# Side-chain replacements in a nanobody against a bacterial methyltransferase

The starting design is a 118-residue nanobody modelled on a loop-rich surface of a bacterial class I SAM-dependent methyltransferase.

Target sequence: MITAAEQRYKKQPQARFILSSVPYQVADFSAASGIFNVRMGRSDEEWWGYLKATLDSLDRTSRLGFAFNCLTSYSDADKMRDYLYYADPCLLFDHCKRFYSSNVALLHDYGLYEFTILVRKQ

Starting nanobody: QVQLQESGGGLVQAGGSLRLSCAASAAINNRFTVGWYRQAPGKERAAAAAANAAGEGFAADSVKGRFTISRDNAKNTVYLQMNSLKPEDTAVYYCAAVDTRYGGEEYWGQGTQVTVSS

Backbone model:
């Protein structure tokens, strides 16, 4: 839940909360909420590319770390919508550990059809 | 409970433009995915454009480059700008707000007719 990430980071000297895909200023911490859900008719491959590019930008512009959320592939199938993207939490966790930091948390314990990943760079 | 009311539909010549508005009775904040859906005669309702919680808009391939969704959170209003209209864009257009994070509760407007003459 991005609210939990906001609580963890709001005492940092330079924290930003991204409600848009642009622009990016360099900050100590960044949090992105709800920016990966709406894919419309884009394929999984196209959307994965957008997601990776956005995470790379967060990584470049966030000195100490960043957080983001996605709708979860563990959502009930009858609640899913074809224009929305439901990410594999384990795949994204693995990606973040491999490319951004060894210090990654996956939060999927707060009872919503989403998960949050926190990446700490120190 | 959110109530949605569409306006701005009507008859337009091919190549023309329309701007649809969707007024919400309560704040449509970061919790909701908001979009415009359309149902052409004899077809299933389909998403035409939607905006994520950050206000970034995405359009279906059939209308990409022609339709733009935007939000004015201060006015609790979502807009659909439709340019370069074609006869195949003729449909009833519905505004919807979907709470996808909490199991998909949906709020729908009553729809507004858009008719594009050739």
């Amino acid at each position: 839940m991005i609210t939990a990430a906001e609580q963890r980071y709001k005492k940092q000297p330079q924290a930003r909360f991204i409600l848009s895909s642009v622009p990016y200023q360099v900050a100590d911490f960044s949090a992105a909420s709800g920016i990966f859900n709406v894919r419309m008719g884009r394929s999984d491959e196209e959307w994965w590319g957008y997601l990776k590019a956005t995470l790379d930008s967060l990584d470049r512009t966030s000195r100490l770390g960043f957080a983001f959320n996605c709708l979860t592939s563990y959502s009930d199938a009858d609640k899913m919508r074809d224009y929305l993207y439901y990410a594999d939490p384990c795949l994204l966790f693995d990606h973040c550990k491999r490319f951004y930091s060894s210090n990654v948390a996956l939060l999927h314990d707060y009872g919503l059809y989403e998960f949050t990943i926190l990446v700490r760079k120190q | 409970q959110v109530q949605l009311q569409e306006s701005g539909g009507g008859l337009v010549q091919a190549g023309g433009s329309l701007r649809l508005s969707c007024a919400a009775s309560a704040a449509i904040n970061n919790r909701f995915t908001v979009g415009w859906y359309r149902q052409a005669p004899g077809k299933e309702r389909a998403a035409a454009a939607a905006a994520n919680a950050a206000g970034e808009g995405f359009a279906a391939d059939s209308v990409k480059g022609r339709f733009t969704i935007s939000r004015d959170n201060a006015k609790n209003t979502v807009y659909l700008q439709m340019n370069s209209l074609k006869p195949e864009d003729t449909a009833v257009y519905y505004c919807a707000a979907v709470d996808t994070r909490y199991g998909g509760e949906e709020y729908w407007g009553q729809g507004t007719q858009v008719t594009v003459s050739s």

Residues are numbered sequentially along each chain, not by an antibody scheme. All structures and binding outcomes are computed, and none is measured.

The binder's CDR2 lies along target Gly34, Ile35, Val38 and Met40, while its framework Tyr37 hydrogen-bonds to target Tyr83. CDR3 reaches target Leu71, Leu84 and Leu112 and forms salt bridges with Arg81 and Glu114. Each design is compared with the parent sequence, meaning the best one so far.

## 1. Alanine 50 to tyrosine and alanine 53 to valine

In CDR2, Ala50 rests against target Tyr83, and Ala53 lies on target Gly34, sharing a backbone hydrogen bond with it. Together the replacements greatly hurt predicted binding, and the parent sequence stays. No reliable pose emerges. Crowding by the tyrosine ring is plausible, but the valine may also contribute.

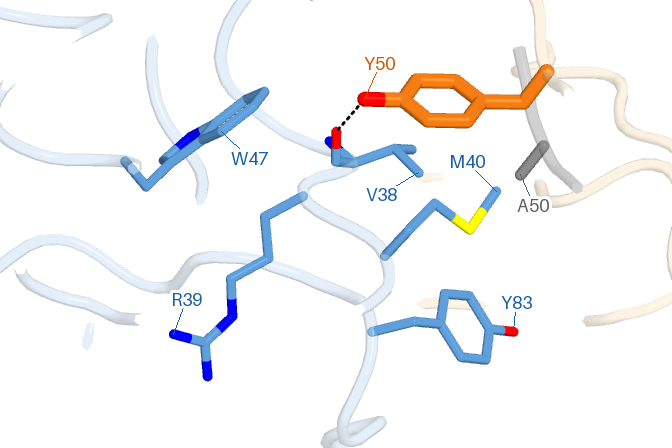
Alanine 50 to tyrosine near target Val38, Met40 and Tyr83, with the old side chain gray, the new one orange and target residues blue. Throughout, dashed lines are the polar contacts of just the one model drawn; the text goes by what most predictions agree on, which may be fewer bonds.

## 2. Phenylalanine 58 to isoleucine

Phe58 in CDR2 sits against target Val38, Met40 and Trp47. For predicted binding, isoleucine is harmful, and it is dropped. The complex can no longer be placed with confidence. Isoleucine is also hydrophobic, so the patch probably needs the particular reach and flat shape of the phenyl ring.

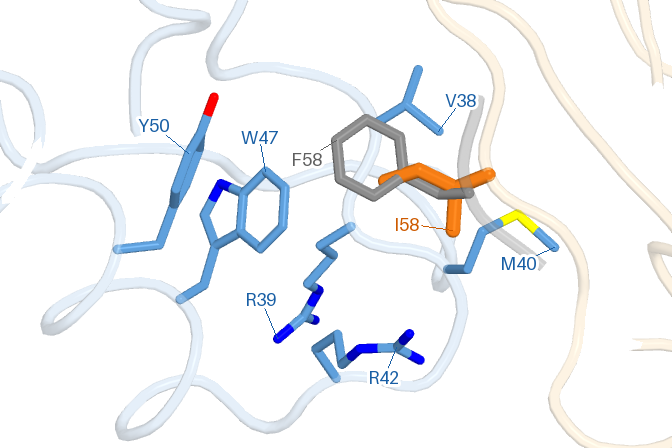
Phenylalanine 58 to isoleucine, with target Val38, Met40 and Trp47.

## 3. Alanine 59 to proline

Ala59 in CDR2 only grazes target Met40 and Arg42. The replacement is computed to be about affinity-neutral and is not kept. Pro59 makes a backbone hydrogen bond to target Arg42, which apparently adds little at this edge of the interface.

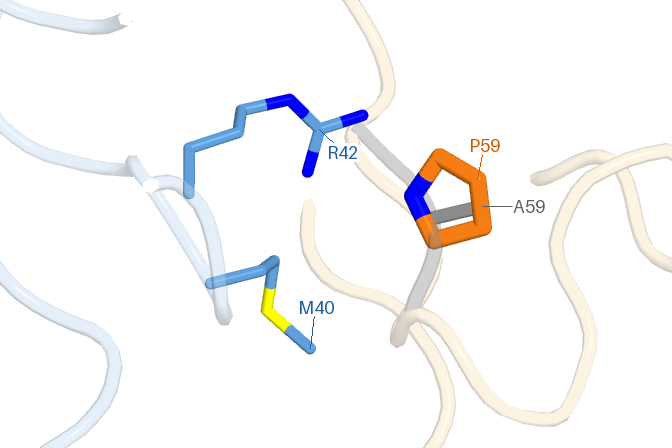
Alanine 59 to proline, with target Met40 and Arg42.

## 4. Alanine 59 to serine

The same alanine, at the fringe of target Met40 and Arg42, now receives a hydroxyl. The serine variant roughly keeps its predicted affinity, leaving the parent sequence in place. Ser59 just brushes target Met40, and its hydroxyl finds no partner on the target.

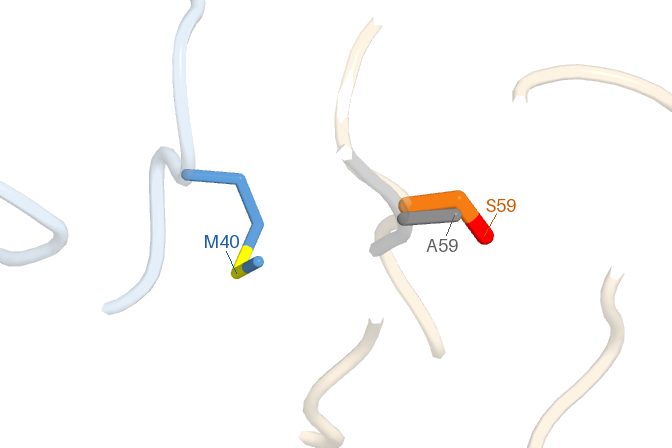
Alanine 59 to serine, with target Met40.

## 5. Threonine 33 to isoleucine and threonine 100 to alanine

Thr33 in CDR1 makes only glancing contact with target Val38, Tyr83 and Leu84, while Thr100 in CDR3 rests on target Leu71 and Leu84. The pair helps predicted binding and enters the parent sequence.

Ile33 now packs against target Leu84, and Ala100 retains Leu71. Removing hydroxyls from this hydrophobic area may lower the cost of burying it, though neither replacement can be credited alone.

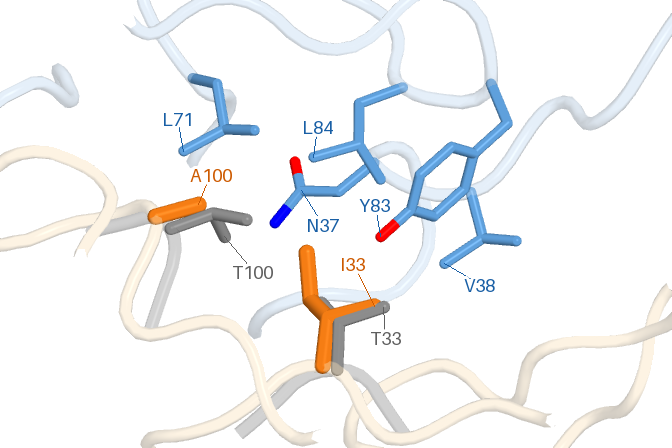
Threonine 33 to isoleucine and threonine 100 to alanine, with target Val38, Leu71, Tyr83 and Leu84.

## 6. Alanine 53 to glutamate and glutamate 56 to glutamine

Both positions are in CDR2. Ala53 lies on target Gly34, and Glu56 by now only skims target Ser21 and Tyr50. The combination is predicted to be beneficial and is carried forward.

Glu53 stays on target Gly34, trading its backbone bond there for a hydrogen bond to target Asn37. Gln56 settles against target Ser20 and Ile35, and binder Asn52 gains a bond to the Gly34 backbone. A better polar fit along the loop is a likely explanation, with each replacement's share unresolved.

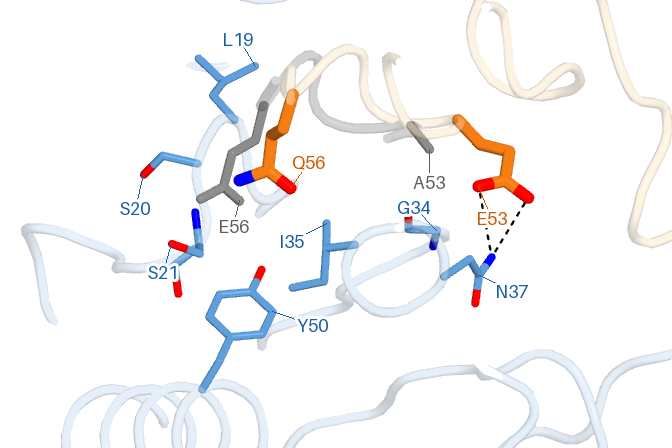
Alanine 53 to glutamate and glutamate 56 to glutamine, with target Ser20, Gly34, Ile35 and Asn37.

## 7. Valine 98 to leucine and arginine 101 to aspartate

In CDR3, Val98 scarcely reaches target Tyr83. Arg101 forms a salt bridge with target Glu114 and a backbone hydrogen bond with target Tyr113. The pair is computed to reduce affinity and is discarded.

Asp101 loses both interactions and puts negative charge beside Glu114, while Leu98 only grazes target Leu84. Binder Gln56, Ala100 and Tyr102 also lose packing, although Ile33 picks up target Asn37. Charge repulsion is the likeliest cause, but it is not tested separately.

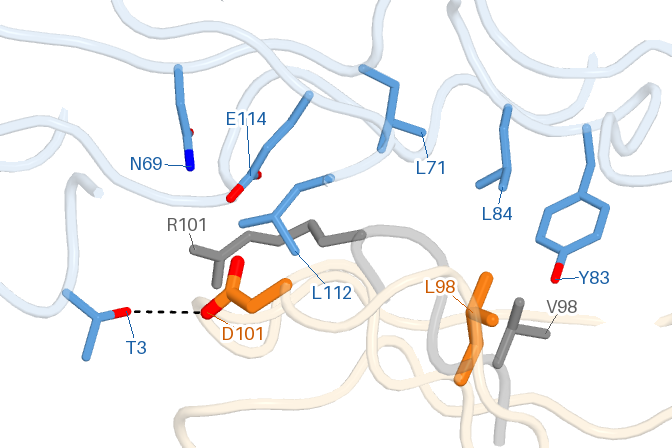
Valine 98 to leucine and arginine 101 to aspartate, with target Tyr83, Leu84 and Glu114.

## 8. Alanine 59 to proline and glycine 103 to tyrosine

In the current parent sequence, the Ala59 backbone hydrogen-bonds to target Arg42, and Gly103 in CDR3 lightly touches target Lys79 and Tyr113. The variant holds about the same predicted affinity and is not adopted.

Pro59 lacks the Arg42 bond, and Tyr103 engages the target no more than glycine does. Binder Gln56 slips off target Ser20, and binder Phe58 off Met40, at little apparent cost. Both replaced positions seem peripheral.

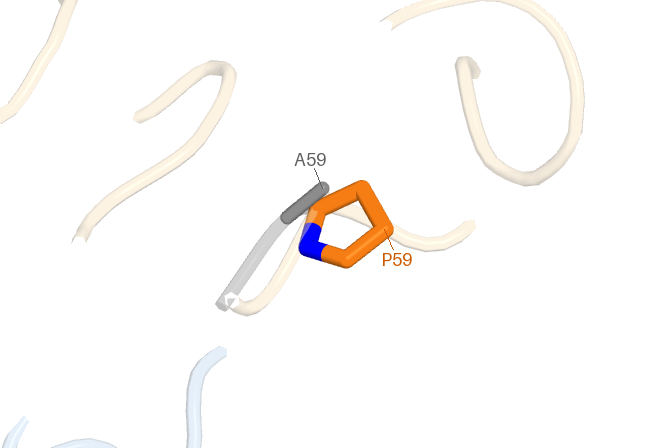
Alanine 59 to proline, with no target residue close enough to be drawn.

## 9. Alanine 50 to valine

The methyl group of Ala50 packs only against target Tyr83. Valine helps predicted binding and joins the parent sequence. Val50 keeps Tyr83 and also reaches target Val38 and Met40. As the sole replacement it earns the credit, probably by filling a small hydrophobic space that the tyrosine of design 1 may have overfilled.

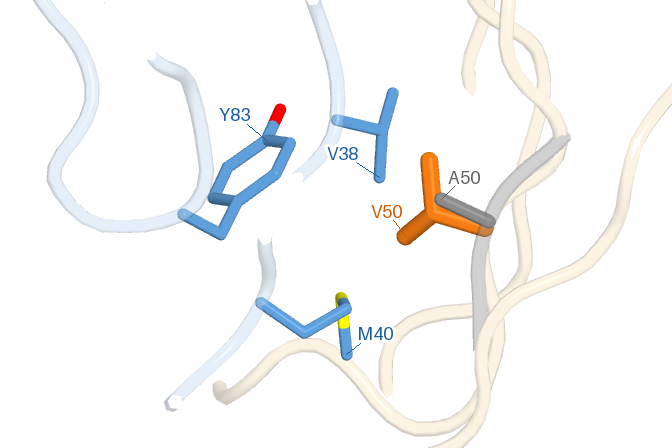
Alanine 50 to valine, with target Val38, Met40 and Tyr83.

## 10. Alanine 59 to isoleucine and arginine 101 to phenylalanine

Ala59 is in marginal contact with target Met40, and Arg101 pairs with target Glu114. For predicted binding, the combination is severely harmful, and the parent sequence stands. No dependable pose is found. Phenylalanine cannot form the salt bridge, but the branched isoleucine could also be responsible.

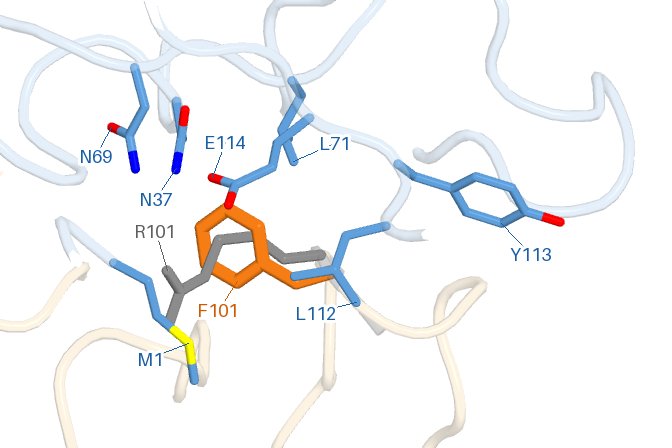
Arginine 101 to phenylalanine, with target Leu71, Tyr113 and Glu114.

## 11. Glutamate 53 to serine and tyrosine 102 to arginine

Glu53 lies against target Gly34 and Asn37 and hydrogen-bonds to the latter, while Tyr102 in CDR3 rests on target Leu112. The pair is computed to be affinity-reducing and is set aside.

Ser53 keeps the Asn37 bond and restores the backbone bond to Gly34, and Arg102 still covers Leu112. Binder Ile33 gains target Asn37, while binder Phe58 loses target Trp47. That loss may matter, but the contacts at the replaced positions do not explain the result.

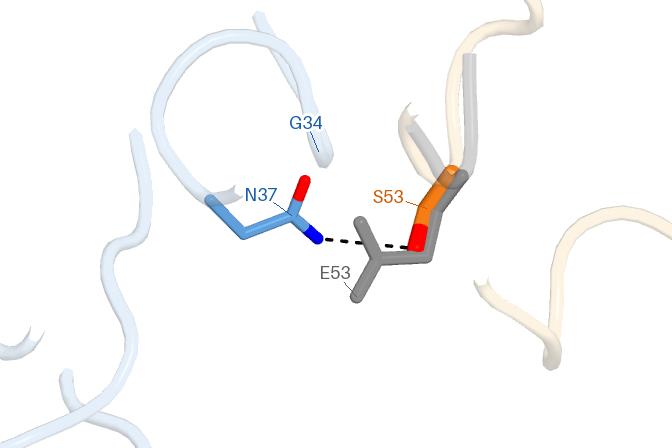
Glutamate 53 to serine, with target Gly34 and Asn37.

## 12. Glutamate 53 to tyrosine and alanine 54 to leucine

Glu53 engages target Gly34 and Asn37, and its CDR2 neighbor Ala54 sits on target Leu19. The variant loses a great deal of predicted affinity and is not retained.

Leu54 spreads across target Leu19, Ser20 and Ile35, but Tyr53 hardly meets Gly34 or Asn37 and loses the hydrogen bond. Bulk at either position may keep this turn from seating closely.

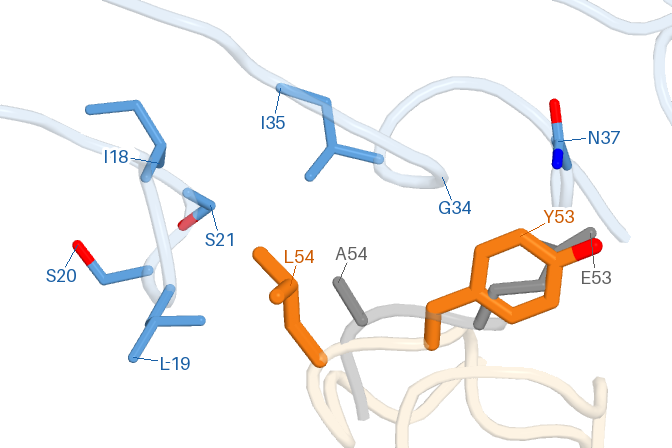
Glutamate 53 to tyrosine and alanine 54 to leucine, with target Leu19, Ser20, Gly34, Ile35 and Asn37.

## 13. Phenylalanine 58 to tryptophan and arginine 101 to phenylalanine

Phe58 covers target Val38, Met40 and Trp47, and Arg101 binds target Tyr113 and Glu114. These replacements hurt predicted binding, so the parent sequence is unchanged.

Trp58 retains only Met40. Phe101 keeps the backbone bond to Tyr113 and packs against target Asn37, Asn69, Leu71 and Glu114, but without a salt bridge. Binder Tyr37 and Ala47 lose packing on target Tyr83 and Met40, respectively. The new ring contacts seem insufficient to offset these losses. Since Phe101 permits a pose here, it is unlikely to explain design 10 alone.

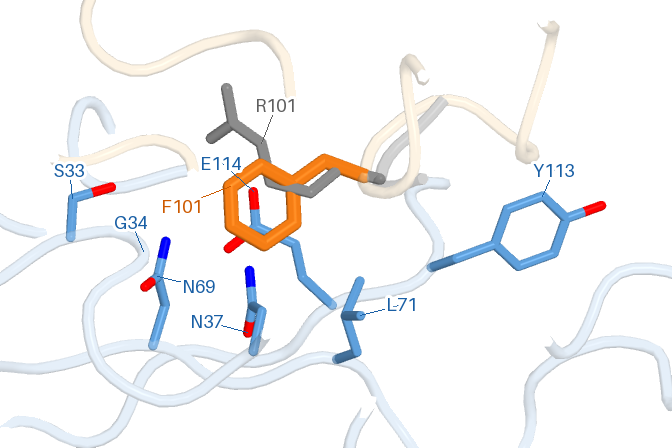
Arginine 101 to phenylalanine, with target Asn37, Asn69, Leu71, Tyr113 and Glu114.

## 14. Phenylalanine 58 to tryptophan and alanine 100 to tyrosine

Phe58 occupies the patch around target Trp47, and Ala100 fits against target Leu71. The pair is predicted to be very harmful and is dropped.

This time Trp58 keeps target Val38, Met40 and Trp47 and adds Arg42. Tyr100, however, leaves Leu71 and only skims target Leu84 and Tyr113. Binder Glu53 loses target Asn37, and binder Ala47 loses Met40. Position 100 may lack room for a ring, although tryptophan could share the blame.

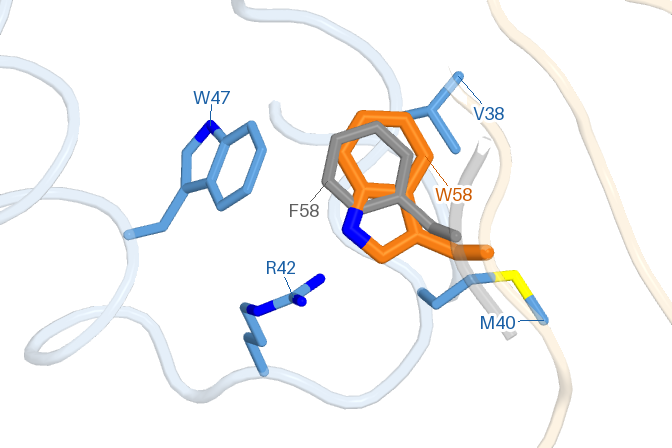
Phenylalanine 58 to tryptophan, with target Val38, Met40, Arg42 and Trp47.

## 15. Asparagine 52 to tyrosine and glutamate 106 to valine

Asn52 in CDR2 hydrogen-bonds to the backbone of target Gly34 and rests on Val38. Glu106 in CDR3 forms a salt bridge with target Arg81. The combination is computed to reduce affinity sharply and is not kept. The model gives no trustworthy pose. Each replacement removes a side chain with a polar partner, and either loss could be decisive.

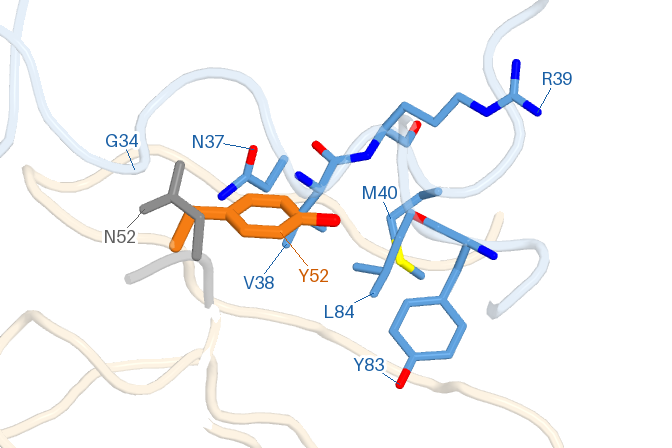
Asparagine 52 to tyrosine, laid onto the parent sequence's pose, with target Gly34, Asn37 and Val38.

## 16. Isoleucine 33 to tyrosine

Ile33 is now packed against target Val38 and Leu84. The tyrosine variant suffers a large loss of predicted affinity, and isoleucine stays.

Tyr33 keeps both contacts and adds packing and a hydrogen bond with target Asn37. However, binder Glu53 loses its hold on Asn37, and binder Ala47 leaves target Met40. The ring probably displaces existing interactions worth more than those it creates.

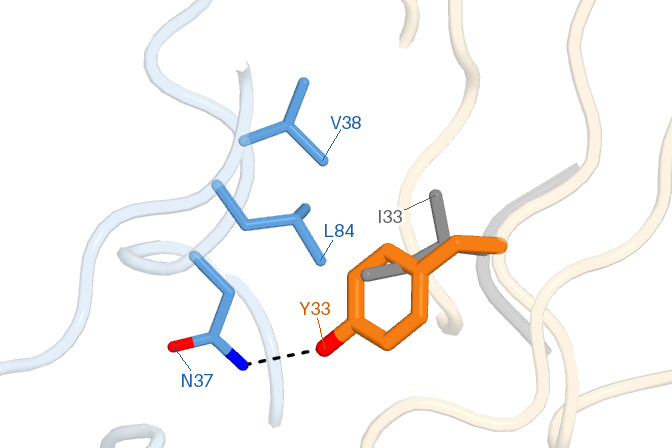
Isoleucine 33 to tyrosine, with target Asn37, Val38 and Leu84.

## The best design and what the target favors

The best sequence is that of design 9, carrying Ile33, Val50, Glu53, Gln56 and Ala100. It is predicted to bind far better than the start, with a confidently modelled interface.

Final nanobody: QVQLQESGGGLVQAGGSLRLSCAASAAINNRFIVGWYRQAPGKERAAAAVANEAGQGFAADSVKGRFTISRDNAKNTVYLQMNSLKPEDTAVYYCAAVDARYGGEEYWGQGTQVTVSS

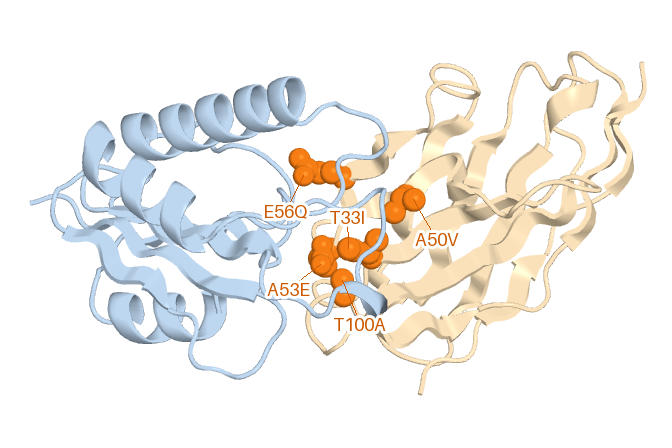
The final complex, with the target pale blue, the binder pale orange and side chains that differ from the start as orange spheres.

The predictions favor closely fitted hydrophobic side chains over target Val38, Met40, Trp47, Tyr83 and Leu84. On the binder, this means valine at 50, isoleucine at 33 and phenylalanine at 58, supported by Tyr37 and Ala47. A small residue at 100 appears to suit target Leu71.

Around this core, the favored designs keep matched polar partners. Binder Asn52, Glu53 and Gln56 hydrogen-bond to target Gly34, Asn37 and Ser20, respectively, while binder Arg101 and Glu106 pair with target Glu114 and Arg81. Evidence for these comes from combined replacements, so their individual weights are uncertain. Binder positions 59 and 103 offer no predicted gain among the residues tried.

The predictions argue against negative charge beside target Glu114, against replacing binder Phe58, and against tyrosine at binder position 33. Tyrosine at 50, 52, 53 or 100 is also suspect, though each is tested only with a second replacement. Added bulk is favored where it fills a gap and leaves the neighboring interactions intact.